The target is a YlzJ-like protein from Paenibacillus, or possibly one domain of it, and the binder is a nanobody.

Target sequence: MKKKDIQLALVSSMCQRVHLVSGETYTGKCEINPISDVLEVSTQEGRLTLPYWTIKRFVSFNPRGETNEQTQTFR

Starting nanobody: EVQLVESGGGVVQPGGSLRLSCAASGFTFSNFIDYWYRQAAGIERELIASITFDGRTNYVDSVKGRFTISRDNSENTMYLQMNSLRAEDTGLYYCAKLDFRPLRGGAFRNTGYYWGQGTLVTVSS

Modelled complex:
């Protein structure tokens, strides 16, 4: 996937099940390195690095970890 | 033992150029992400450039078009070519490597983050 597409996928949740082009999946909290083409994923087995071209799609976790307060608004 | 050694720093006039080198030794893997950081006095280190193992490069906006990261795998050496230097580029420059092991599907497990000692760049009129 391209960096912008990955950024869009993470807007609602940083917690993702990441499906790779290979068919492998890795699940955890995702972070984008600001100037590299890799996704970092914190999993129960440790921190992983996923190059963007290996990523097929995301399936987000429930975003219930976000607050229900609607005070964080910038338009 | 893993070691990174920077060289090529020095004093240069504004508009000048320097080429920094980062020699790596003690590695048994070829799968790294290489980084350049800089640190001005009294502030936190800033990540300024990266190069992935497949040769893709990225830069922060403040150095785009002036700095070029490159790598020579046959010599285990990474470079930062710095052109059109400005006083704001003054600082201690560090190379870094993220080491990792391959997993299935092209993923990697992070196994280490290594730093050099830094090389000083001074841009003064």
């Amino acid at each position: 996937m391209k960096k912008k597409d990955i950024q869009l996928a993470l807007v609602s949740s940083m917690c993702q099940r990441v499906h790779l082009v290979s068919g492998e999946t890795y699940t955890g909290k995702c972070e984008i390195n600001p100037i590299s083409d890799v996704l970092e994923v914190s999993t129960q087995e440790g921190r992983l690095t996923l190059p963007y071209w290996t990523i097929k799609r995301f399936v987000s976790f429930n975003p219930r970890g976000e607050t229900n307060e609607q005070t964080q608004t910038f338009r | 033992e893993v070691q990174l050694v920077e060289s090529g720093g020095g004093v240069v006039q504004p508009g000048g150029s320097l080429r920094l080198s980062c020699a790596a030794s003690g590695f048994t893997f070829s799968n790294f992400i290489d980084y350049w950081y800089r640190q001005a006095a009294g502030i936190e280190r800033e990540l300024i450039a990266s190069i992935t193992f497949d040769g893709r490069t990225n830069y922060v906006d403040s150095v785009k078009g002036r700095f070029t990261i490159s790598r020579d795998n046959s010599e285990n050496t990474m470079y930062l070519q710095m052109n059109s230097l400005r006083a704001e580029d003054t600082g201690l420059y560090y190379c870094a490597k993220l080491d990792f092991r391959p997993l299935r599907g092209g993923a990697f497990r992070n196994t280490g983050y290594y730093w050099g000692q830094g090389t000083l760049v001074t841009v003064s009129s």

The site spans the target's Ile35–Asp37 loop, strand residues including Glu24, Tyr26, Val38 and Arg47–Pro51, and the helical Trp53 and Thr54. Numbering runs sequentially along each chain rather than by an antibody scheme. All structures and binding effects here are computed, not measured. Each design alters the best nanobody so far, called the reference.

In the binder, CDR2 Ser50 hydrogen-bonds to the target's Ile35 backbone, while in CDR3 Arg104 meets target Glu24 and Tyr26, and Phe108 meets target Thr49 and Pro51. True or false: Ser50 to His, Arg104 to Trp and Phe108 to Gln together cost binding? True, predicted binding falls sharply. No reliable bound arrangement emerges, and this design alone cannot assign the blame.

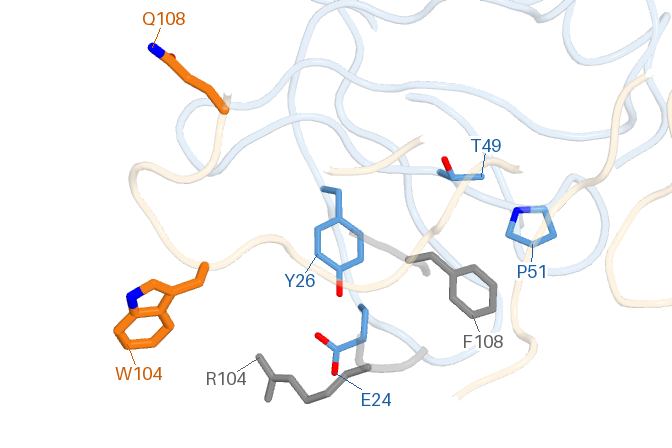
Phe108 to Gln and Arg104 to Trp are overlaid on the reference pose, with old side chains gray, new ones orange and target Glu24, Tyr26, Thr49 and Pro51 blue. Only one of the repeated predictions is pictured each time, with dashes for its possible hydrogen bonds; the text follows the consensus of the predictions, so the two can differ.

Gly106 in CDR3 just grazes the target's Pro51 and Thr54. Would Gly106 to Tyr make binding worse or better? Much worse, in the prediction, and the nanobody's placement becomes uncertain. The loop may need glycine's flexibility here, or lack room for a ring.

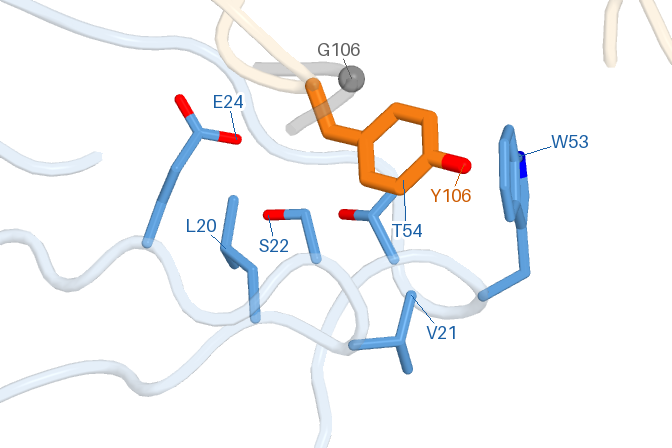
Gly106 to Tyr is shown with target Leu20, Ser22, Glu24, Trp53 and Thr54.

The binder's Arg104 rests against target Glu24 and hydrogen-bonds through its backbone to target Tyr26. Does Arg104 to Pro tend to improve or spoil binding? It seems to do neither in the model, so the reference stays. Proline keeps both contacts, suggesting that they do not require arginine's charge.

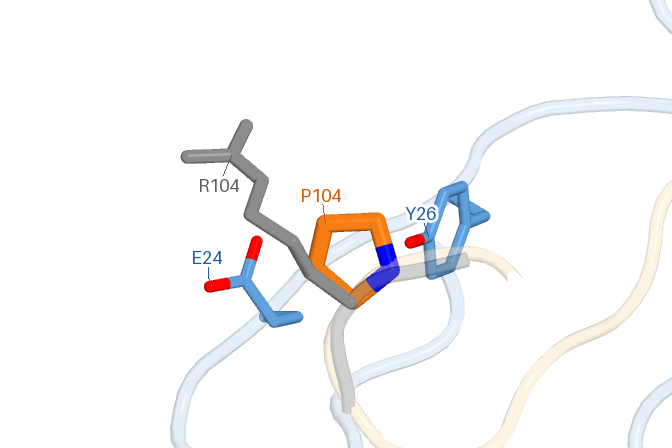
Arg104 to Pro is shown with target Glu24 and Tyr26.

Ser30 in CDR1 has no steady partner, while in CDR3 Ala107 touches target Tyr26 and Arg109 touches target Glu45 and Leu48. Is a design with Ser30 to Asp, Ala107 to Gly and Arg109 to Leu worth pursuing? No, it is predicted to bind far worse, with no dependable complex. Losing the CDR3 side-chain contacts is a plausible cause, though the three effects are entangled.

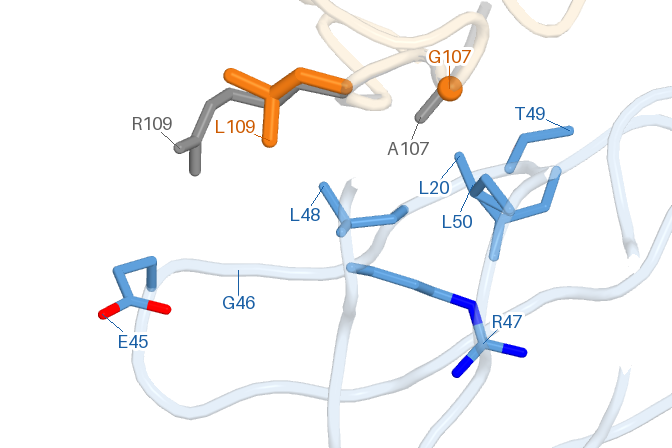
Arg109 to Leu and Ala107 to Gly appear with target Leu20 and Glu45 through Leu50.

The binder's Arg109 lies along target Leu48 and hydrogen-bonds to the target's Glu45 backbone. If we change only Arg109 to Tyr, do we lose affinity? Yes, predicted affinity falls, and the model cannot place the binder with confidence. A rigid ring probably cannot copy arginine's flexible reach toward that backbone.

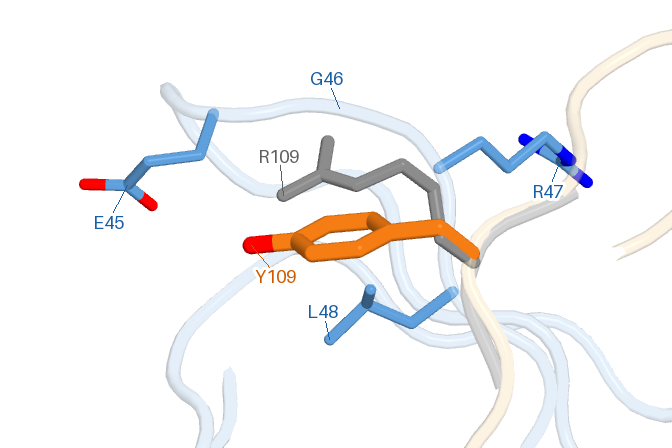
Arg109 to Tyr is shown with target Glu45 through Leu48.

Ser30, Asn31 and Asp34 in CDR1 make no lasting contact with the target. True or false: Ser30 to Asp, Asn31 to Phe and Asp34 to Met together cost binding? True, the computed loss is large, and no clear binding mode remains. The contacts do not explain this, although the loop's shape may be disturbed.

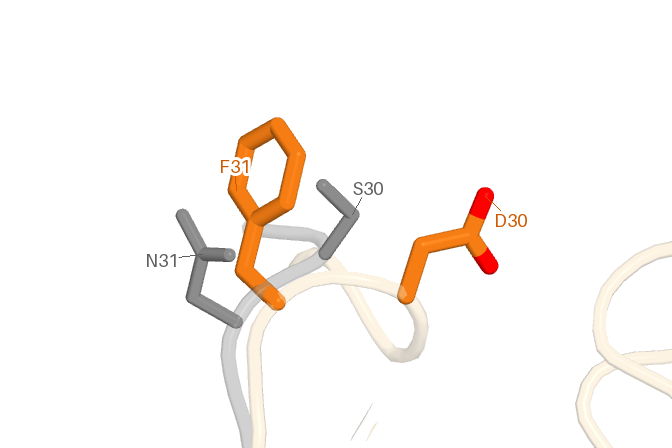
Ser30 to Asp and Asn31 to Phe are overlaid on the reference pose, with no target residue close enough to draw.

The binder's Ser50 sits against target Ile35 as well as bonding to its backbone. Would Ser50 to Tyr, on its own, make binding worse or better? Worse, by prediction, with the docking left uncertain. The space beside this target loop is probably too tight for an aromatic ring.

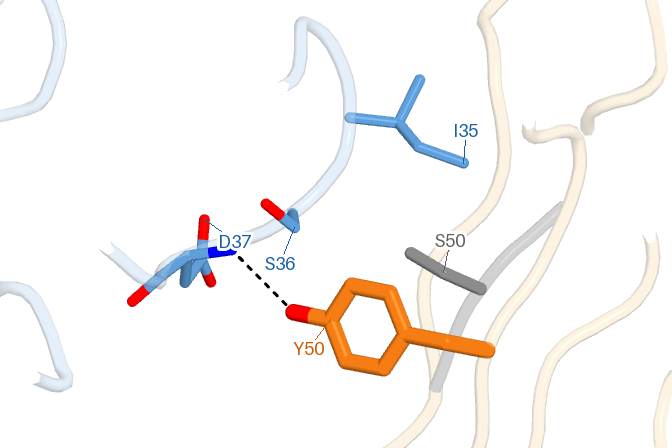
Ser50 to Tyr is shown with target Ile35, Ser36 and Asp37.

Asn58 in CDR2 also touches target Ile35 and hydrogen-bonds to its backbone. Does Asn58 to Gly tend to improve or spoil binding? It improves predicted binding, and this design becomes the reference. Glycine only brushes target Ile35, but other contacts shift. Binder Ser50 moves its hydrogen bond to target Ser36, framework Leu47 reaches target Pro34, and binder Asn110 bonds to target Glu40, while binder Phe53 leaves target Pro51 and Trp53. Removing the side chain may let the interface settle differently.

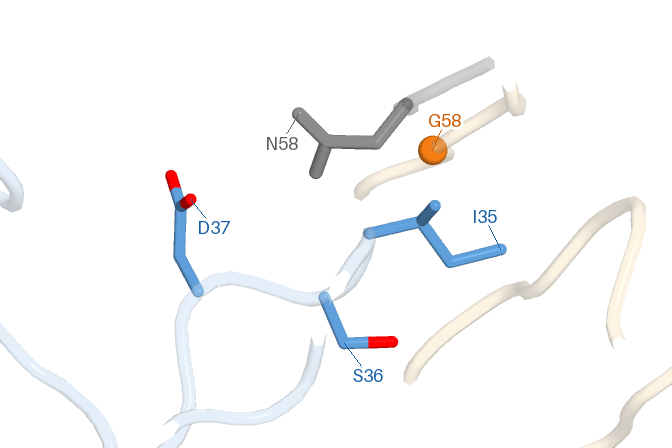
Asn58 to Gly is shown with target Ile35, Ser36 and Asp37.

Gly112 in CDR3 has no steady target contact. Is Gly112 to Pro worth pursuing? No, it is expected to bind far worse, and no trustworthy complex forms in the model. Contacts offer no explanation, but proline's constrained backbone could distort CDR3.

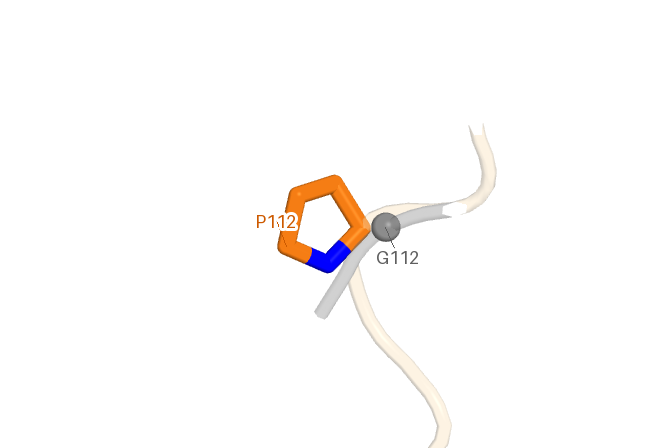
Gly112 to Pro is shown, with no target residue close enough to draw.

Binder Ser50 now meets target Ile35 and Ser36, while Asp54 in CDR2 and Phe100 in CDR3 lack steady partners. If we change Ser50 to Asn, Asp54 to Trp and Phe100 to Leu, do we lose affinity? No, predicted affinity rises greatly, and all three join Gly58 in the reference. Asn50 touches target Ile35 and Ser36, bonding to the latter. Trp54 covers target Val38, Pro51 and Trp53, Leu100 meets target Thr49, and binder Arg56 gains a salt bridge to target Asp37. Burying a hydrophobic patch under tryptophan is an appealing explanation, but no design isolates it.

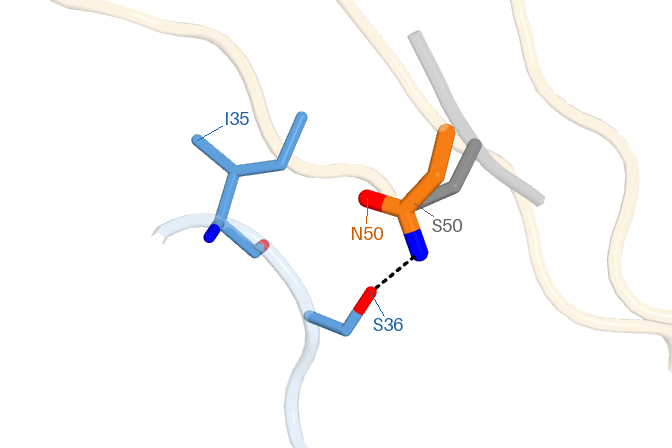
Ser50 to Asn is shown with target Ile35 and Ser36.

Besides that salt bridge, Arg56 in CDR2 leans on target Trp53. True or false: Arg56 to His costs binding? False, predicted binding is retained, and the reference stays. Histidine hydrogen-bonds to target Asp37 and still touches target Trp53, though binder Arg104 loses a salt bridge to target Glu24. A polar partner for the aspartate may be enough.

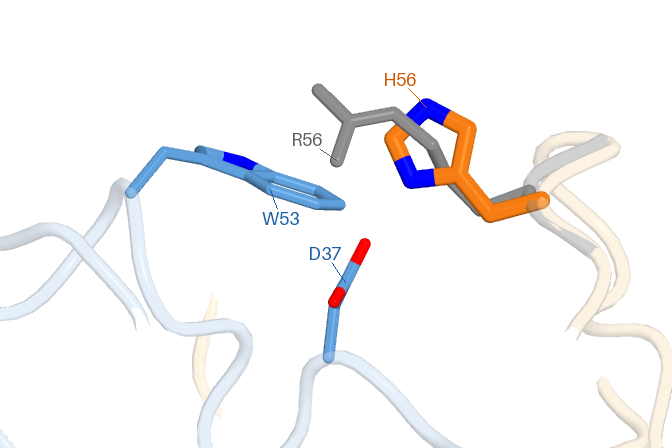
Arg56 to His is shown with target Asp37 and Trp53.

The binder's Gly112 still has no regular partner on the target. Would Gly112 to Asn make binding worse or better? Better, in the prediction, so Asn112 enters the reference. It makes no steady contact either, and the binder loses Ile33's contact with target Val38, Asn50's packing against target Ser36 and Arg104's salt bridge to target Glu24. Contacts therefore leave the gain unexplained. Asparagine might favor a loop shape that proline forbids.

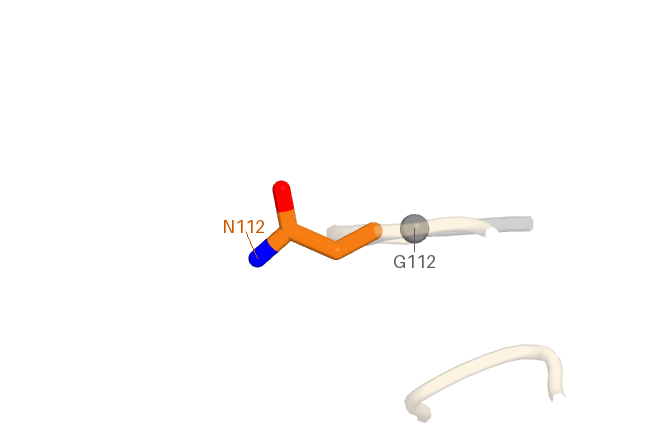
Gly112 to Asn is shown, with no target residue within drawing range.

In CDR2, Asn50 touches target Ile35, Gly58 skims it, and Trp54 covers target Val38, Pro51 and Trp53. Does reverting Asn50 to Ser, Trp54 to Asp and Gly58 to Asn improve or spoil binding? It spoils predicted binding. Ser50 bonds to the target's Ile35 backbone, and Asn58 touches target Ile35 and Ser36 and bonds to target Asp37. However, Asp54 hardly reaches target Trp53, and binder Leu103 leaves target Tyr26 and Leu48. The added hydrogen bonds apparently do not repay the lost hydrophobic packing.

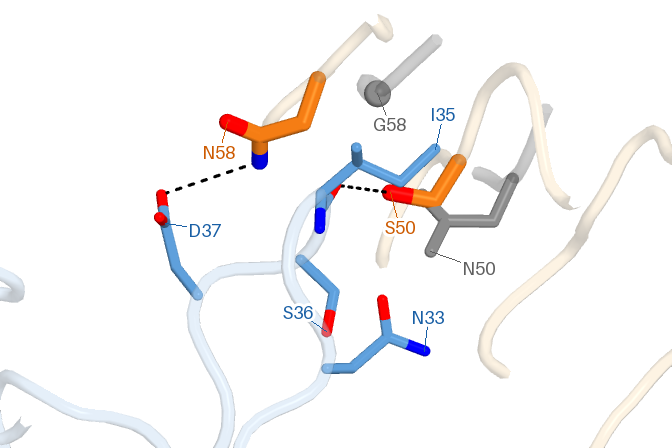
Asn50 to Ser and Gly58 to Asn appear with target Asn33, Ile35, Ser36 and Asp37.

The binder's Phe108 pairs backbone to backbone with target Thr49 and rests on target Pro51. Is Phe108 to Gln alone worth pursuing? No, it is predicted to bind far worse, without a well-defined complex. Glutamine could make the same backbone bond, so the ring's packing against proline is probably what it fails to replace.

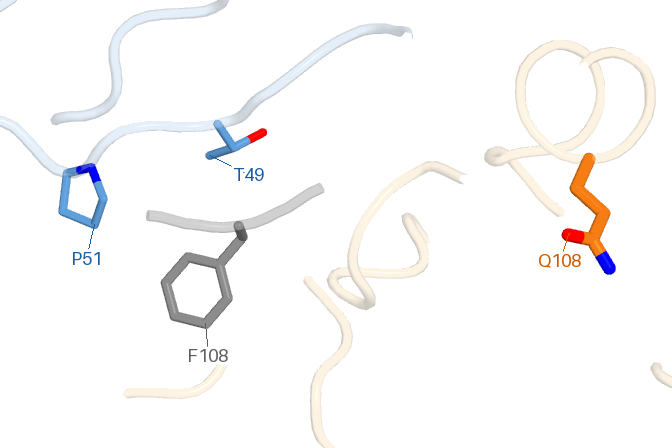
Phe108 to Gln is overlaid on the reference pose beside target Thr49 and Pro51.

Binder Asn50 contacts target Ile35. In CDR3, Gly105 skims target Leu20, Ser22, Glu24 and Thr54, and Gly106 skims target Pro51 and Thr54. If we change Asn50 to Leu, Gly105 to Tyr and Gly106 to His, do we lose affinity? Yes, computed affinity drops steeply, and the binding geometry is unresolved. Crowding at the glycines would fit the earlier Gly106 result, but any of the three may contribute.

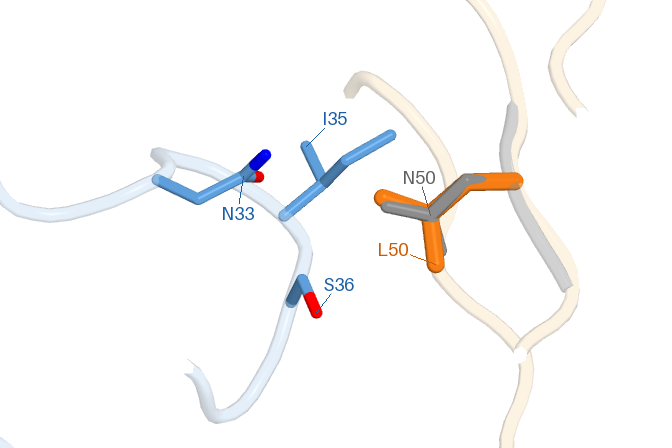
Asn50 to Leu is overlaid on the reference pose beside target Asn33, Ile35 and Ser36.

Tyr35 in CDR1 grazes target Asn33, Tyr59 in CDR2 grazes target Ile35, and binder Arg104 meets target Glu24 and Tyr26. True or false: Tyr35 to Phe, Tyr59 to His and Arg104 to Lys together cost binding? False, modelled binding is about the same, and the reference stays. Phe35 has no steady contact, His59 stays peripheral, and Lys104 keeps both of arginine's contacts, which probably explains why little changes.

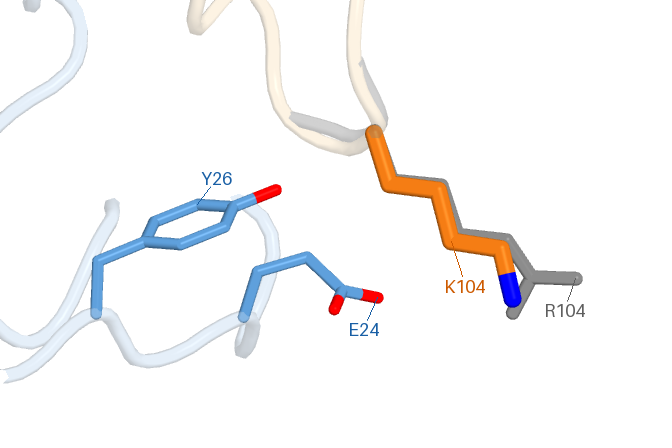
Arg104 to Lys is shown with target Glu24 and Tyr26.

Asn110 in CDR3 hydrogen-bonds to target Glu40 and Thr49, pairs with the target's Arg47 backbone, and lies against target Arg47 and Leu48. Would Asn110 to Leu make binding worse or better? Worse, by prediction. Leucine keeps only the contacts with target Arg47, and binder Ala107 leaves target Leu50. Although similar in size, leucine cannot make the amide's hydrogen bonds, which likely accounts for the loss.

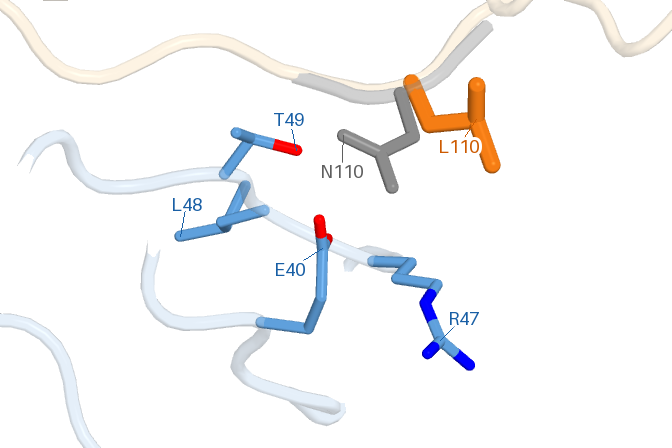
Asn110 to Leu is shown with target Glu40, Arg47, Leu48 and Thr49.

The best design overall carries Ser50 to Asn, Asp54 to Trp, Asn58 to Gly, Phe100 to Leu and Gly112 to Asn. It is predicted to bind far better than the starting nanobody, with a confidently modelled interface.

Final nanobody: EVQLVESGGGVVQPGGSLRLSCAASGFTFSNFIDYWYRQAAGIERELIANITFWGRTGYVDSVKGRFTISRDNSENTMYLQMNSLRAEDTGLYYCAKLDLRPLRGGAFRNTNYYWGQGTLVTVSS

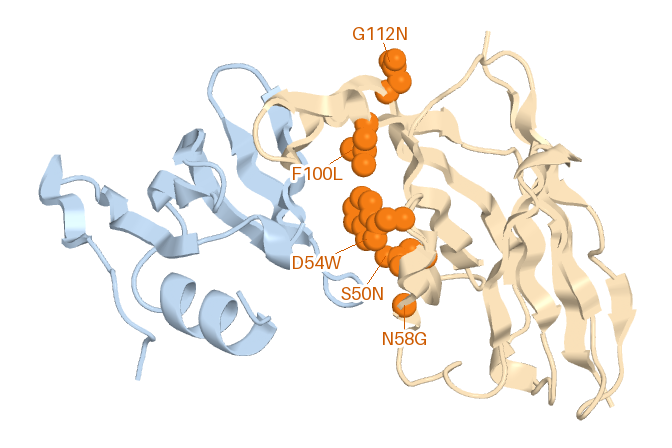
The whole final complex is shown with the target pale blue, the binder pale orange and the substituted side chains as orange spheres.

The predictions favor a binder whose CDR3 pairs its backbone with the target's Arg47–Thr49 strand, presenting an aromatic ring at 108, arginine at 109 and a hydrogen-bonding amide at 110. Binder Leu100, Leu103 and Ala107 add nonpolar packing, while position 104 accepts arginine, lysine or proline. In CDR2, the favored combination is a compact polar residue at 50, glycine at 58, a hydrogen-bond donor at 56 for target Asp37, and tryptophan at 54 over target Val38, Pro51 and Trp53.

The predictions argue against bulky rings at binder positions 50, 106 and 109, and against trading away the ring at 108 or the amide at 110. They also call for care where the binder has no steady contact: the combined substitutions at 30, 31 and 34 are disfavored, and position 112 does better with asparagine than glycine but far worse with proline.